User: A lone tryptophan sits among charged and aliphatic side chains at this site on Actinophytocola pyridoxamine 5'-phosphate oxidase. What does a nanobody need to bind there?

Target: MRGGPRRLAELTRPESLRLLDQVLIGRIVYTVRALPVITPVCHLVDDGTVVVRTHVGSDCAGAVVAYHADRIEDDRRTGWSVTVTGVARRVLDPAELVGYEQRLTPLVGAPSVDTIRIYPEIVTGYRLVDGSDRR

Starting nanobody: EVKLVESGGGLVQPGGSLRLSCAASGFSVDWWNMGWYRQTPGKQRDLVADILIDGITNYGDSVKGRFTISRDNTKNTVYLQMNSLKPEDTAVYYCARIGGYSSPRKIYWGQGTQVTVSS

Backbone model:
């Protein structure tokens, strides 16, 4: 079990998005003044897009961002990792906003919270498995 | 079509053991969170145990240490091993496929199997 290095098993886009939907918290990765910034947020996967409610919407909206989530066990060092990359845009439709407000509580409380939709153009997912595991 | 069929329930004396099986079709059990719930008349279904896609297991406080959830991907089946059974474990036990966080969160249920623990 504690043997050699872990092995990567590549995931399809549907498998990756399914795994992303199994956790509530991920990280939005964006740029502020040419510097990379990573902010934890709660998310949903809806109709193939990633939806977040966040206080950093003004830094993300209109930009290409990455969104990342994983579940890797410290002791076994196995699990999965998913990253999506795509354009982030504000959700502006009032009916959609009400719906997401009921489904998604922002991780960080703030005076101003935006609902942001990320359109996954690139999806990269893998499982990290024991090297002796045939899966 | 998602389908879950429970079996293995029955009548058992206190201190006894049972193994419940949940045969799944229409999806692969290793790509979804799976769980066992139980219900007594007039009450809501309570989570007994679940097994997550990555193999992490969780148990209700009243069954921790006595019950074990597992799955066999080659048979597409989820198990609940129940040891040291008590009269308060008497319930209908349901297998479930647990959806993600998308809204609405959808849980697919089996038909249930009765477990009765009595002296």
């Amino acid at each position: 079990m504690r043997g050699g290095p872990r092995r990567l098993a590549e995931l399809t886009r549907p498998e990756s998005l399914r795994l992303l939907d199994q956790v509530l918290i991920g990280r939005i990765v964006y740029t502020v003044r040419a510097l990379p910034v990573i902010t934890p947020v709660c998310h949903l996967v809806d109709d193939g897009t990633v939806v977040v409610r966040t206080h950093v919407g003004s830094d993300c909206a209109g930009a290409v961002v990455a969104y990342h989530a994983d579940r890797i066990e410290d002791d076994r060092r196995t699990g999965w990792s998913v990253t999506v990359t795509g354009v982030a845009r504000r959700v502006l439709d009032p009916a959609e906003l009400v719906g997401y407000e009921q489904r998604l509580t922002p991780l960080v409380g703030a005076p101003s919270v935006d609902t942001i939709r990320i359109y996954p153009e690139i999806v990269t997912g893998y499982r990290l498995v024991d090297g002796s595991d045939r899966r | 079509e998602v389908k879950l069929v429970e079996s293995g329930g029955g009548l058992v004396q206190p201190g006894g053991s049972l193994r419940l099986s949940c045969a799944a079709s229409g999806f692969s059990v290793d790509w979804w969170n799976m769980g066992w719930y139980r219900q007594t008349p007039g009450k809501q279904r309570d989570l007994v145990a679940d097994i997550l896609i990555d193999g992490i297991t969780n148990y209700g406080d009243s069954v921790k240490g006595r019950f074990t959830i597992s799955r066999d991907n080659t048979k597409n089946t989820v198990y609940l091993q129940m040891n040291s059974l008590k009269p308060e474990d008497t319930a209908v036990y349901y297998c479930a496929r647990i959806g993600g966080y998308s809204s609405p969160r959808k849980i697919y249920w089996g038909q249930g199997t009765q477990v009765t623990v009595s002296s």

Advisor: Every structure and outcome here is computed, not measured. Numbering runs sequentially along each chain, without an antibody scheme. The starting nanobody has no reliable modelled pose.

User: Is I98->N, in the binder's CDR3, predicted to bind more strongly?

Advisor: No, it appears to bind more weakly. Neither version docks convincingly, so contacts cannot explain why.

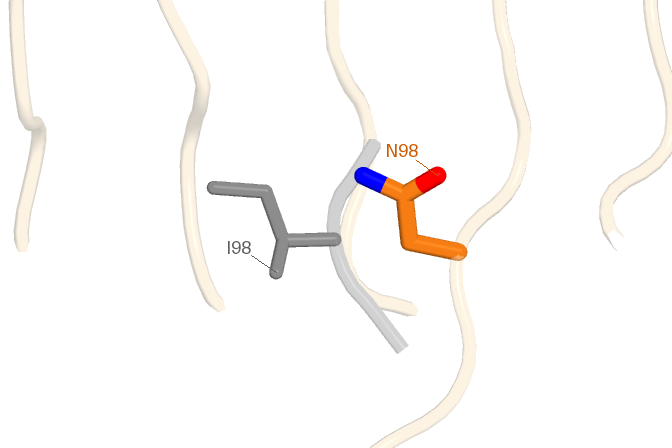
I98->N, old side chain gray and new orange, with no target residue (blue in other close-ups) near enough to draw. These views use one predicted model apiece and draw its polar contacts as dashes; the text follows the consensus of the predictions, so the two can differ.

User: Does S102->R, also in CDR3, bind more tightly or more loosely than the start?

Advisor: More loosely, by prediction, again with no dependable pose to interpret. The start remains the baseline.

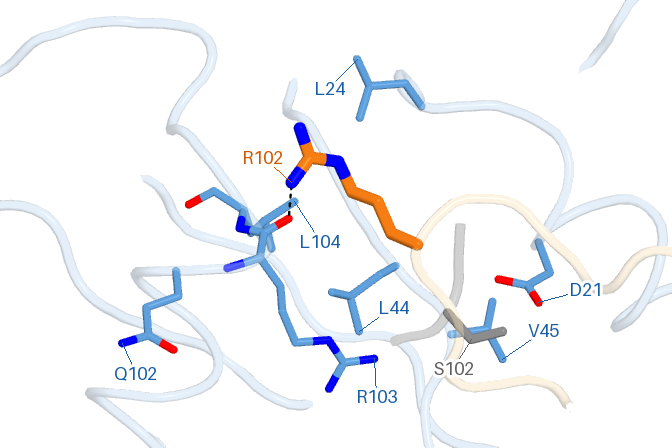
S102->R near target D21, L44 and R103.

User: Suppose D54->E + I56->F enter CDR2, where neither old residue has defined contacts. What happens?

Advisor: Predicted binding improves, and this becomes the baseline. A pose emerges in which binder E54 rests against target R71 and W80, forming a salt bridge to the arginine and a hydrogen bond to the tryptophan. Binder F56 lies against target R71, I72 and E73. Longer reach and a broad ring may both help, but neither change is tested alone.

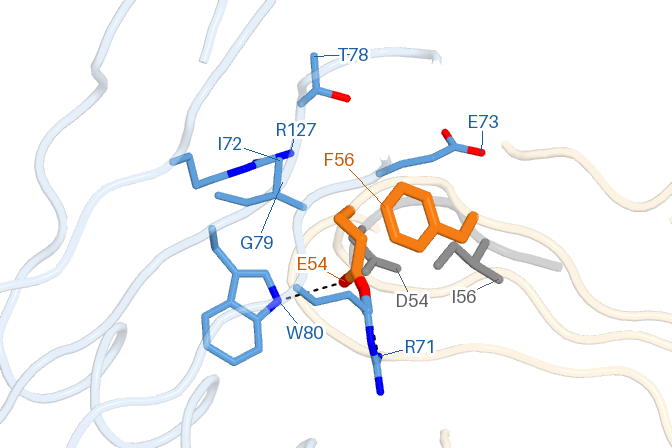
D54->E + I56->F near target R71, E73 and W80.

User: True or false: F56->L, replacing that ring against target R71, I72 and E73, would outperform the baseline.

Advisor: False, they are predicted to tie, so F56 stays. Leucine touches only target E73, and binder E54 loses its salt bridge and its contacts with W80. The backbone of binder W31 gains a hydrogen bond to target R18, which may compensate.

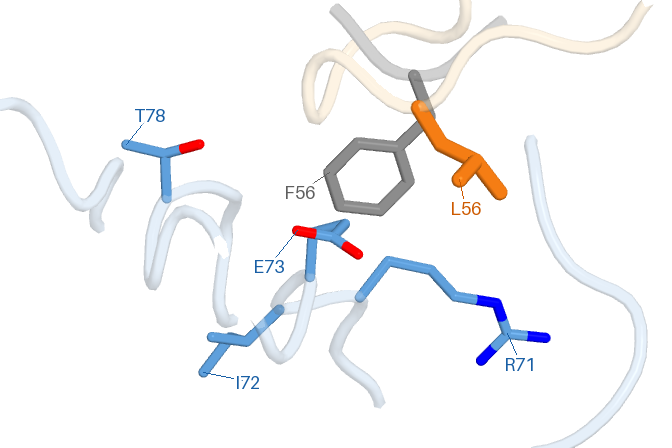
F56->L near target R71, I72 and E73.

User: In CDR3, S102 hydrogen-bonds to target D21 through backbone and side chain, while S103 touches and hydrogen-bonds to target R103. What's S102->H + S103->Q likely to do?

Advisor: Greatly diminish predicted binding. The pose becomes uncertain, perhaps because larger side chains cannot reproduce the serines' close bonds.

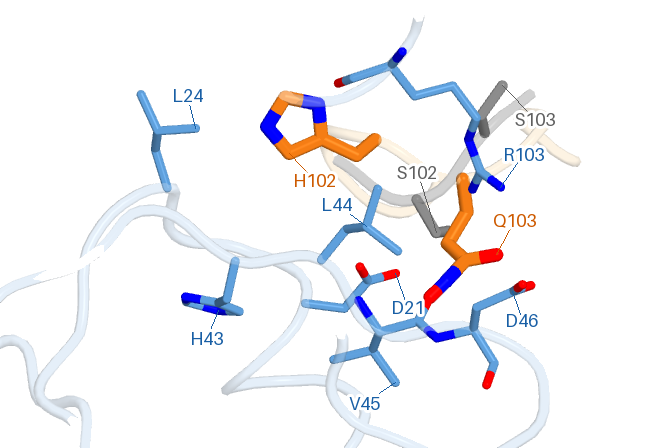
S102->H + S103->Q near target D21 and R103.

User: Binder G100 grazes target D21 and Q22, and S102 bonds to D21. Is G100->L + S102->A likely to hurt?

Advisor: Yes, the predicted loss is large, and no clear pose survives. Leucine may crowd the loop, and alanine lacks serine's hydroxyl; either could be responsible.

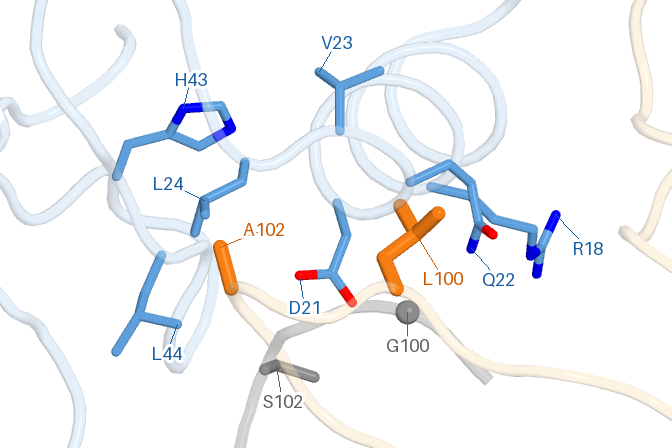
G100->L + S102->A laid onto the earlier pose, near target D21 and Q22.

User: Binder G99 only brushes target Q22. Is G99->F predicted to bind more strongly?

Advisor: No, far more weakly, with no settled placement. CDR3 may need glycine's small size or backbone freedom here.

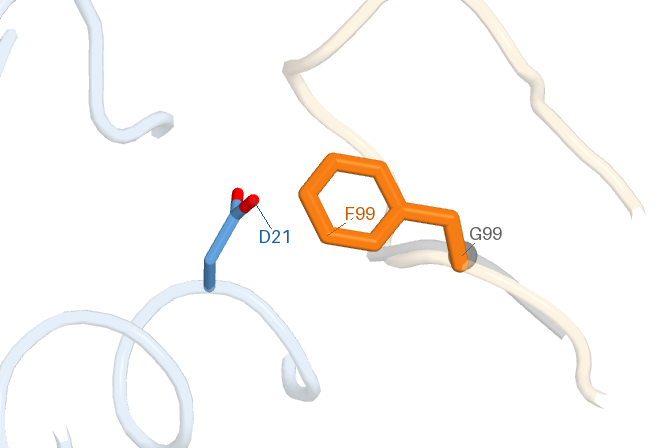
G99->F near target D21.

User: Binder E54 engages target R71 and W80, and binder S103 engages target R103. Does E54->D + S103->R bind more tightly or more loosely?

Advisor: More loosely in the prediction, and the docking becomes unreliable. Aspartate may fall short of its partners, or the new arginine may repel target R103.

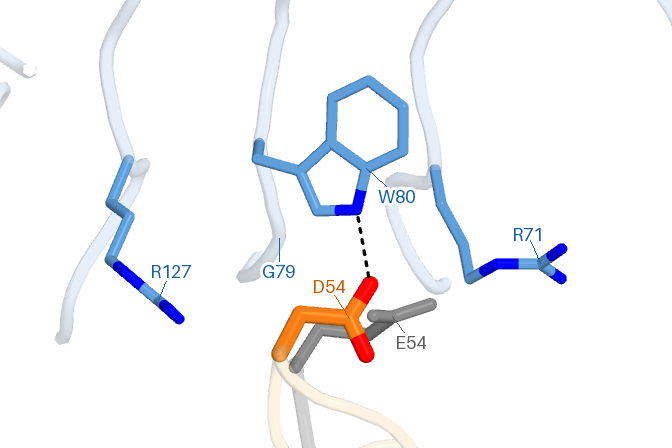
E54->D near target R71 and W80.

User: Suppose P104->G is introduced in CDR3, where the proline makes no lasting target contact. What happens?

Advisor: Predicted binding improves greatly, making this the baseline. Glycine has no lasting contact either, so direct contacts don't explain the gain. Removing proline's constraint may let the neighboring residues settle better.

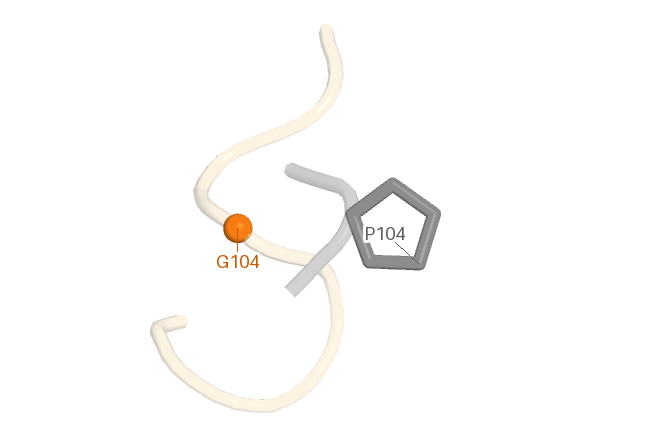
P104->G, with the old binder laid onto the new pose and no target residue near enough to draw.

User: True or false: S28->T, at a CDR1 position without persistent target contact, would outperform the baseline.

Advisor: False, a tie is predicted, and S28 stays. Threonine also finds no steady partner, which probably explains the indifference.

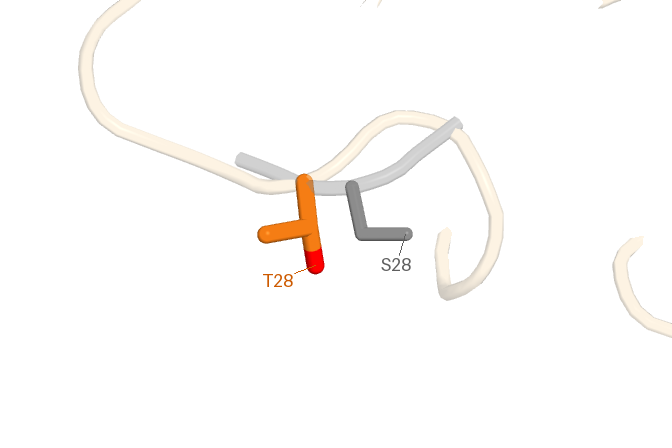
S28->T, with no target residue within drawing range.

User: Binder Y101 pairs backbone to backbone with target D21 and lies across Q22, V23 and L24. What's Y101->Q likely to do?

Advisor: Diminish binding, the prediction suggests. Glutamine keeps the backbone bond and touches target D21, V23 and L24, while binder R105 gains a hydrogen bond to target Q22's backbone. These apparently cannot replace tyrosine's broad ring.

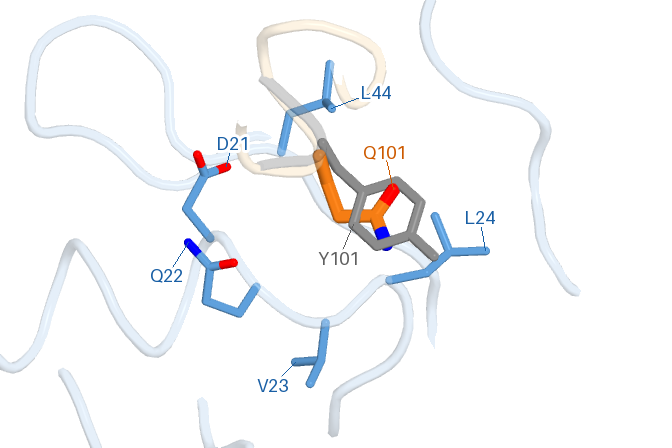
Y101->Q near target D21, Q22, V23 and L24.

User: In CDR2, I53 nestles against target L19 and Q22. Is I53->Y likely to hurt?

Advisor: Yes, it is expected to. Tyrosine keeps target L19 and reaches W80 and R127, but leaves Q22, and binder W31 loses contact with L19. The ring may disturb their shared packing.

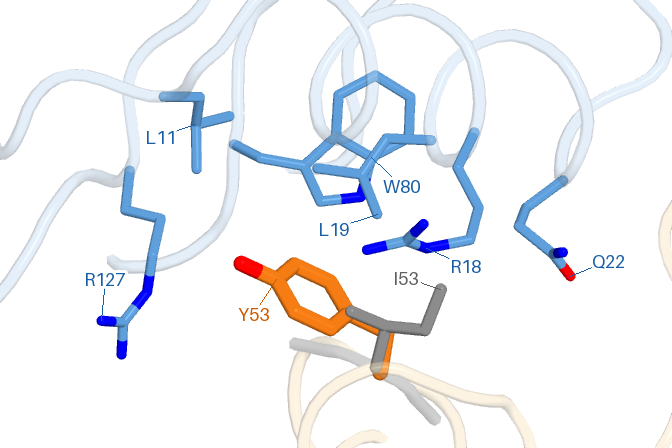
I53->Y near target L19, Q22, W80 and R127.

User: Is Y101->H, putting another ring where tyrosine covers target Q22 through L24, predicted to bind more strongly?

Advisor: No, more weakly. Histidine retains those partners and the D21 backbone bond, though binder L52 loses contact with target R71. Like glutamine, it probably offers too little nonpolar surface.

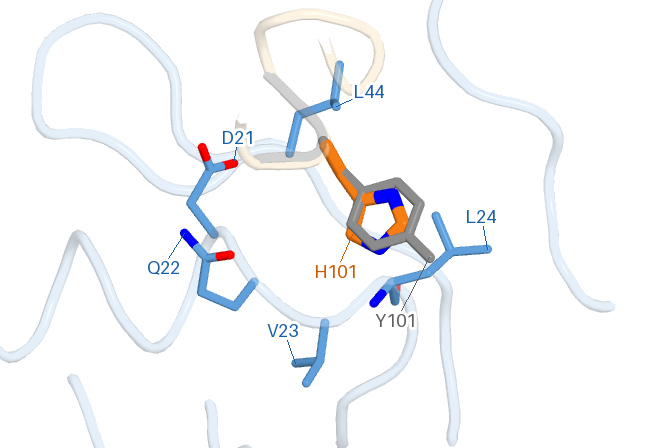
Y101->H near target Q22, V23 and L24.

User: Binder S102 now hydrogen-bonds to target D21 and R103 through its backbone, and to D21 through its hydroxyl. Does S102->Y bind more tightly or more loosely?

Advisor: Far more loosely, by prediction, with no trustworthy pose. This single change suggests that the position needs something as small as serine, and possibly its precisely placed hydroxyl.

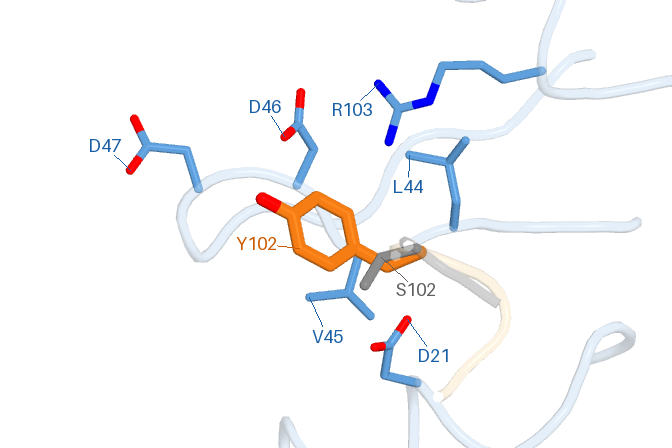
S102->Y near target D21, V45 and R103.

User: Suppose W32->Y + S102->F are introduced, replacing a CDR1 tryptophan against target R18 and that same serine. What happens?

Advisor: Modelled binding weakens sharply, and the pose is unresolved. Bulk at binder position 102 could account for that, as with tyrosine, so the effect of W32->Y remains unknown.

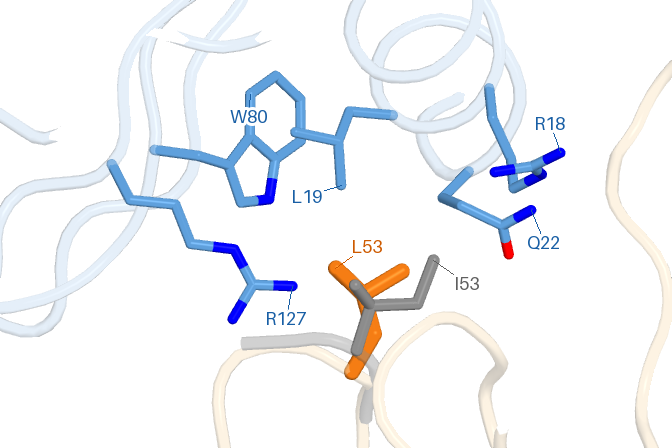
I53->L near target L19 and Q22.

User: That figure belongs to a trial preceding the paired change. True or false: I53->L, reshaping the side chain against target L19 and Q22, would outperform the baseline.

Advisor: False, it is predicted to underperform. Leucine keeps both partners, but binder F56 loses a contact with target R76. Together with tyrosine's result, this suggests that isoleucine's particular shape helps position CDR2. Neither this trial nor the subsequent W32->Y + S102->F alters the baseline.

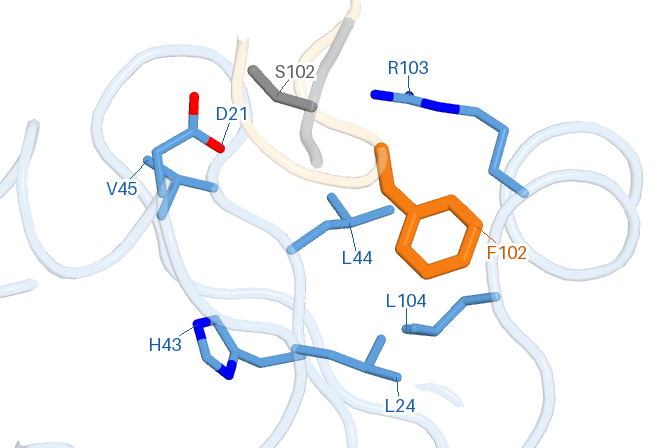
S102->F, from the paired change, near target D21, L44 and R103.

User: In CDR1, N33 hydrogen-bonds to target Q22. What's N33->Q likely to do?

Advisor: Enhance predicted binding, so it is carried forward. Glutamine only skims Q22, but binder Y101 gains another backbone hydrogen bond to target D21. Binder E54 stops packing against target R71 while keeping the salt bridge. A small shift favoring CDR3 may explain the gain.

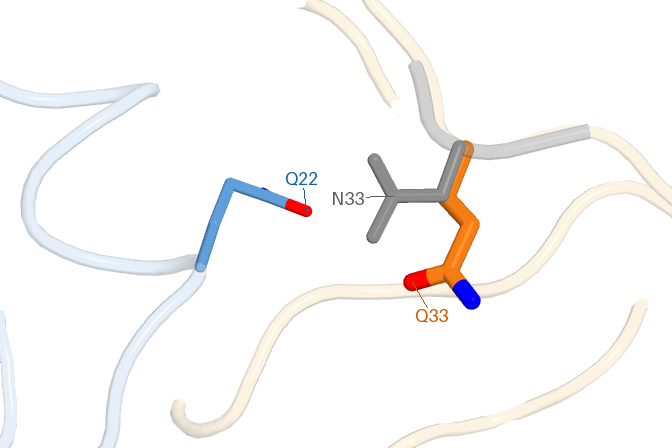
N33->Q near target Q22.

User: Which design is best overall, and what does this target want?

Advisor: The best carries N33->Q + D54->E + I56->F + P104->G. It has a confident modelled interface and is predicted to bind far better than the start.

Best design: EVKLVESGGGLVQPGGSLRLSCAASGFSVDWWQMGWYRQTPGKQRDLVADILIEGFTNYGDSVKGRFTISRDNTKNTVYLQMNSLKPEDTAVYYCARIGGYSSGRKIYWGQGTQVTVSS

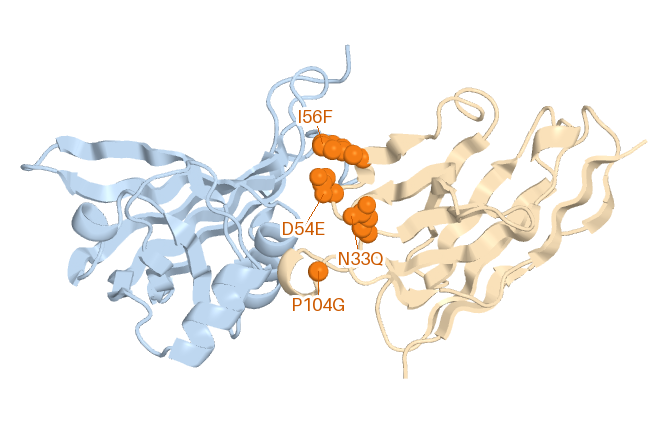
The final complex, target pale blue and binder pale orange, with side chains that differ from the start as orange spheres.

The predictions favor a CDR3 whose backbone bonds to target D21, with a broad aromatic Y101 over target Q22 through L24 and a small, hydrogen-bonding S102. Glycine suits binder positions 99 and 104, and glutamine suits 33.

Binder W31 and the branched I53 cover target R18 and L19. Acidic E54 meets target R71 and W80, while binder L52 and F56 also lean on R71, although leucine at 56 does comparably. The predictions argue against bulk at binder positions 99 and 102, smaller polar replacements for Y101, and either leucine or tyrosine in place of I53.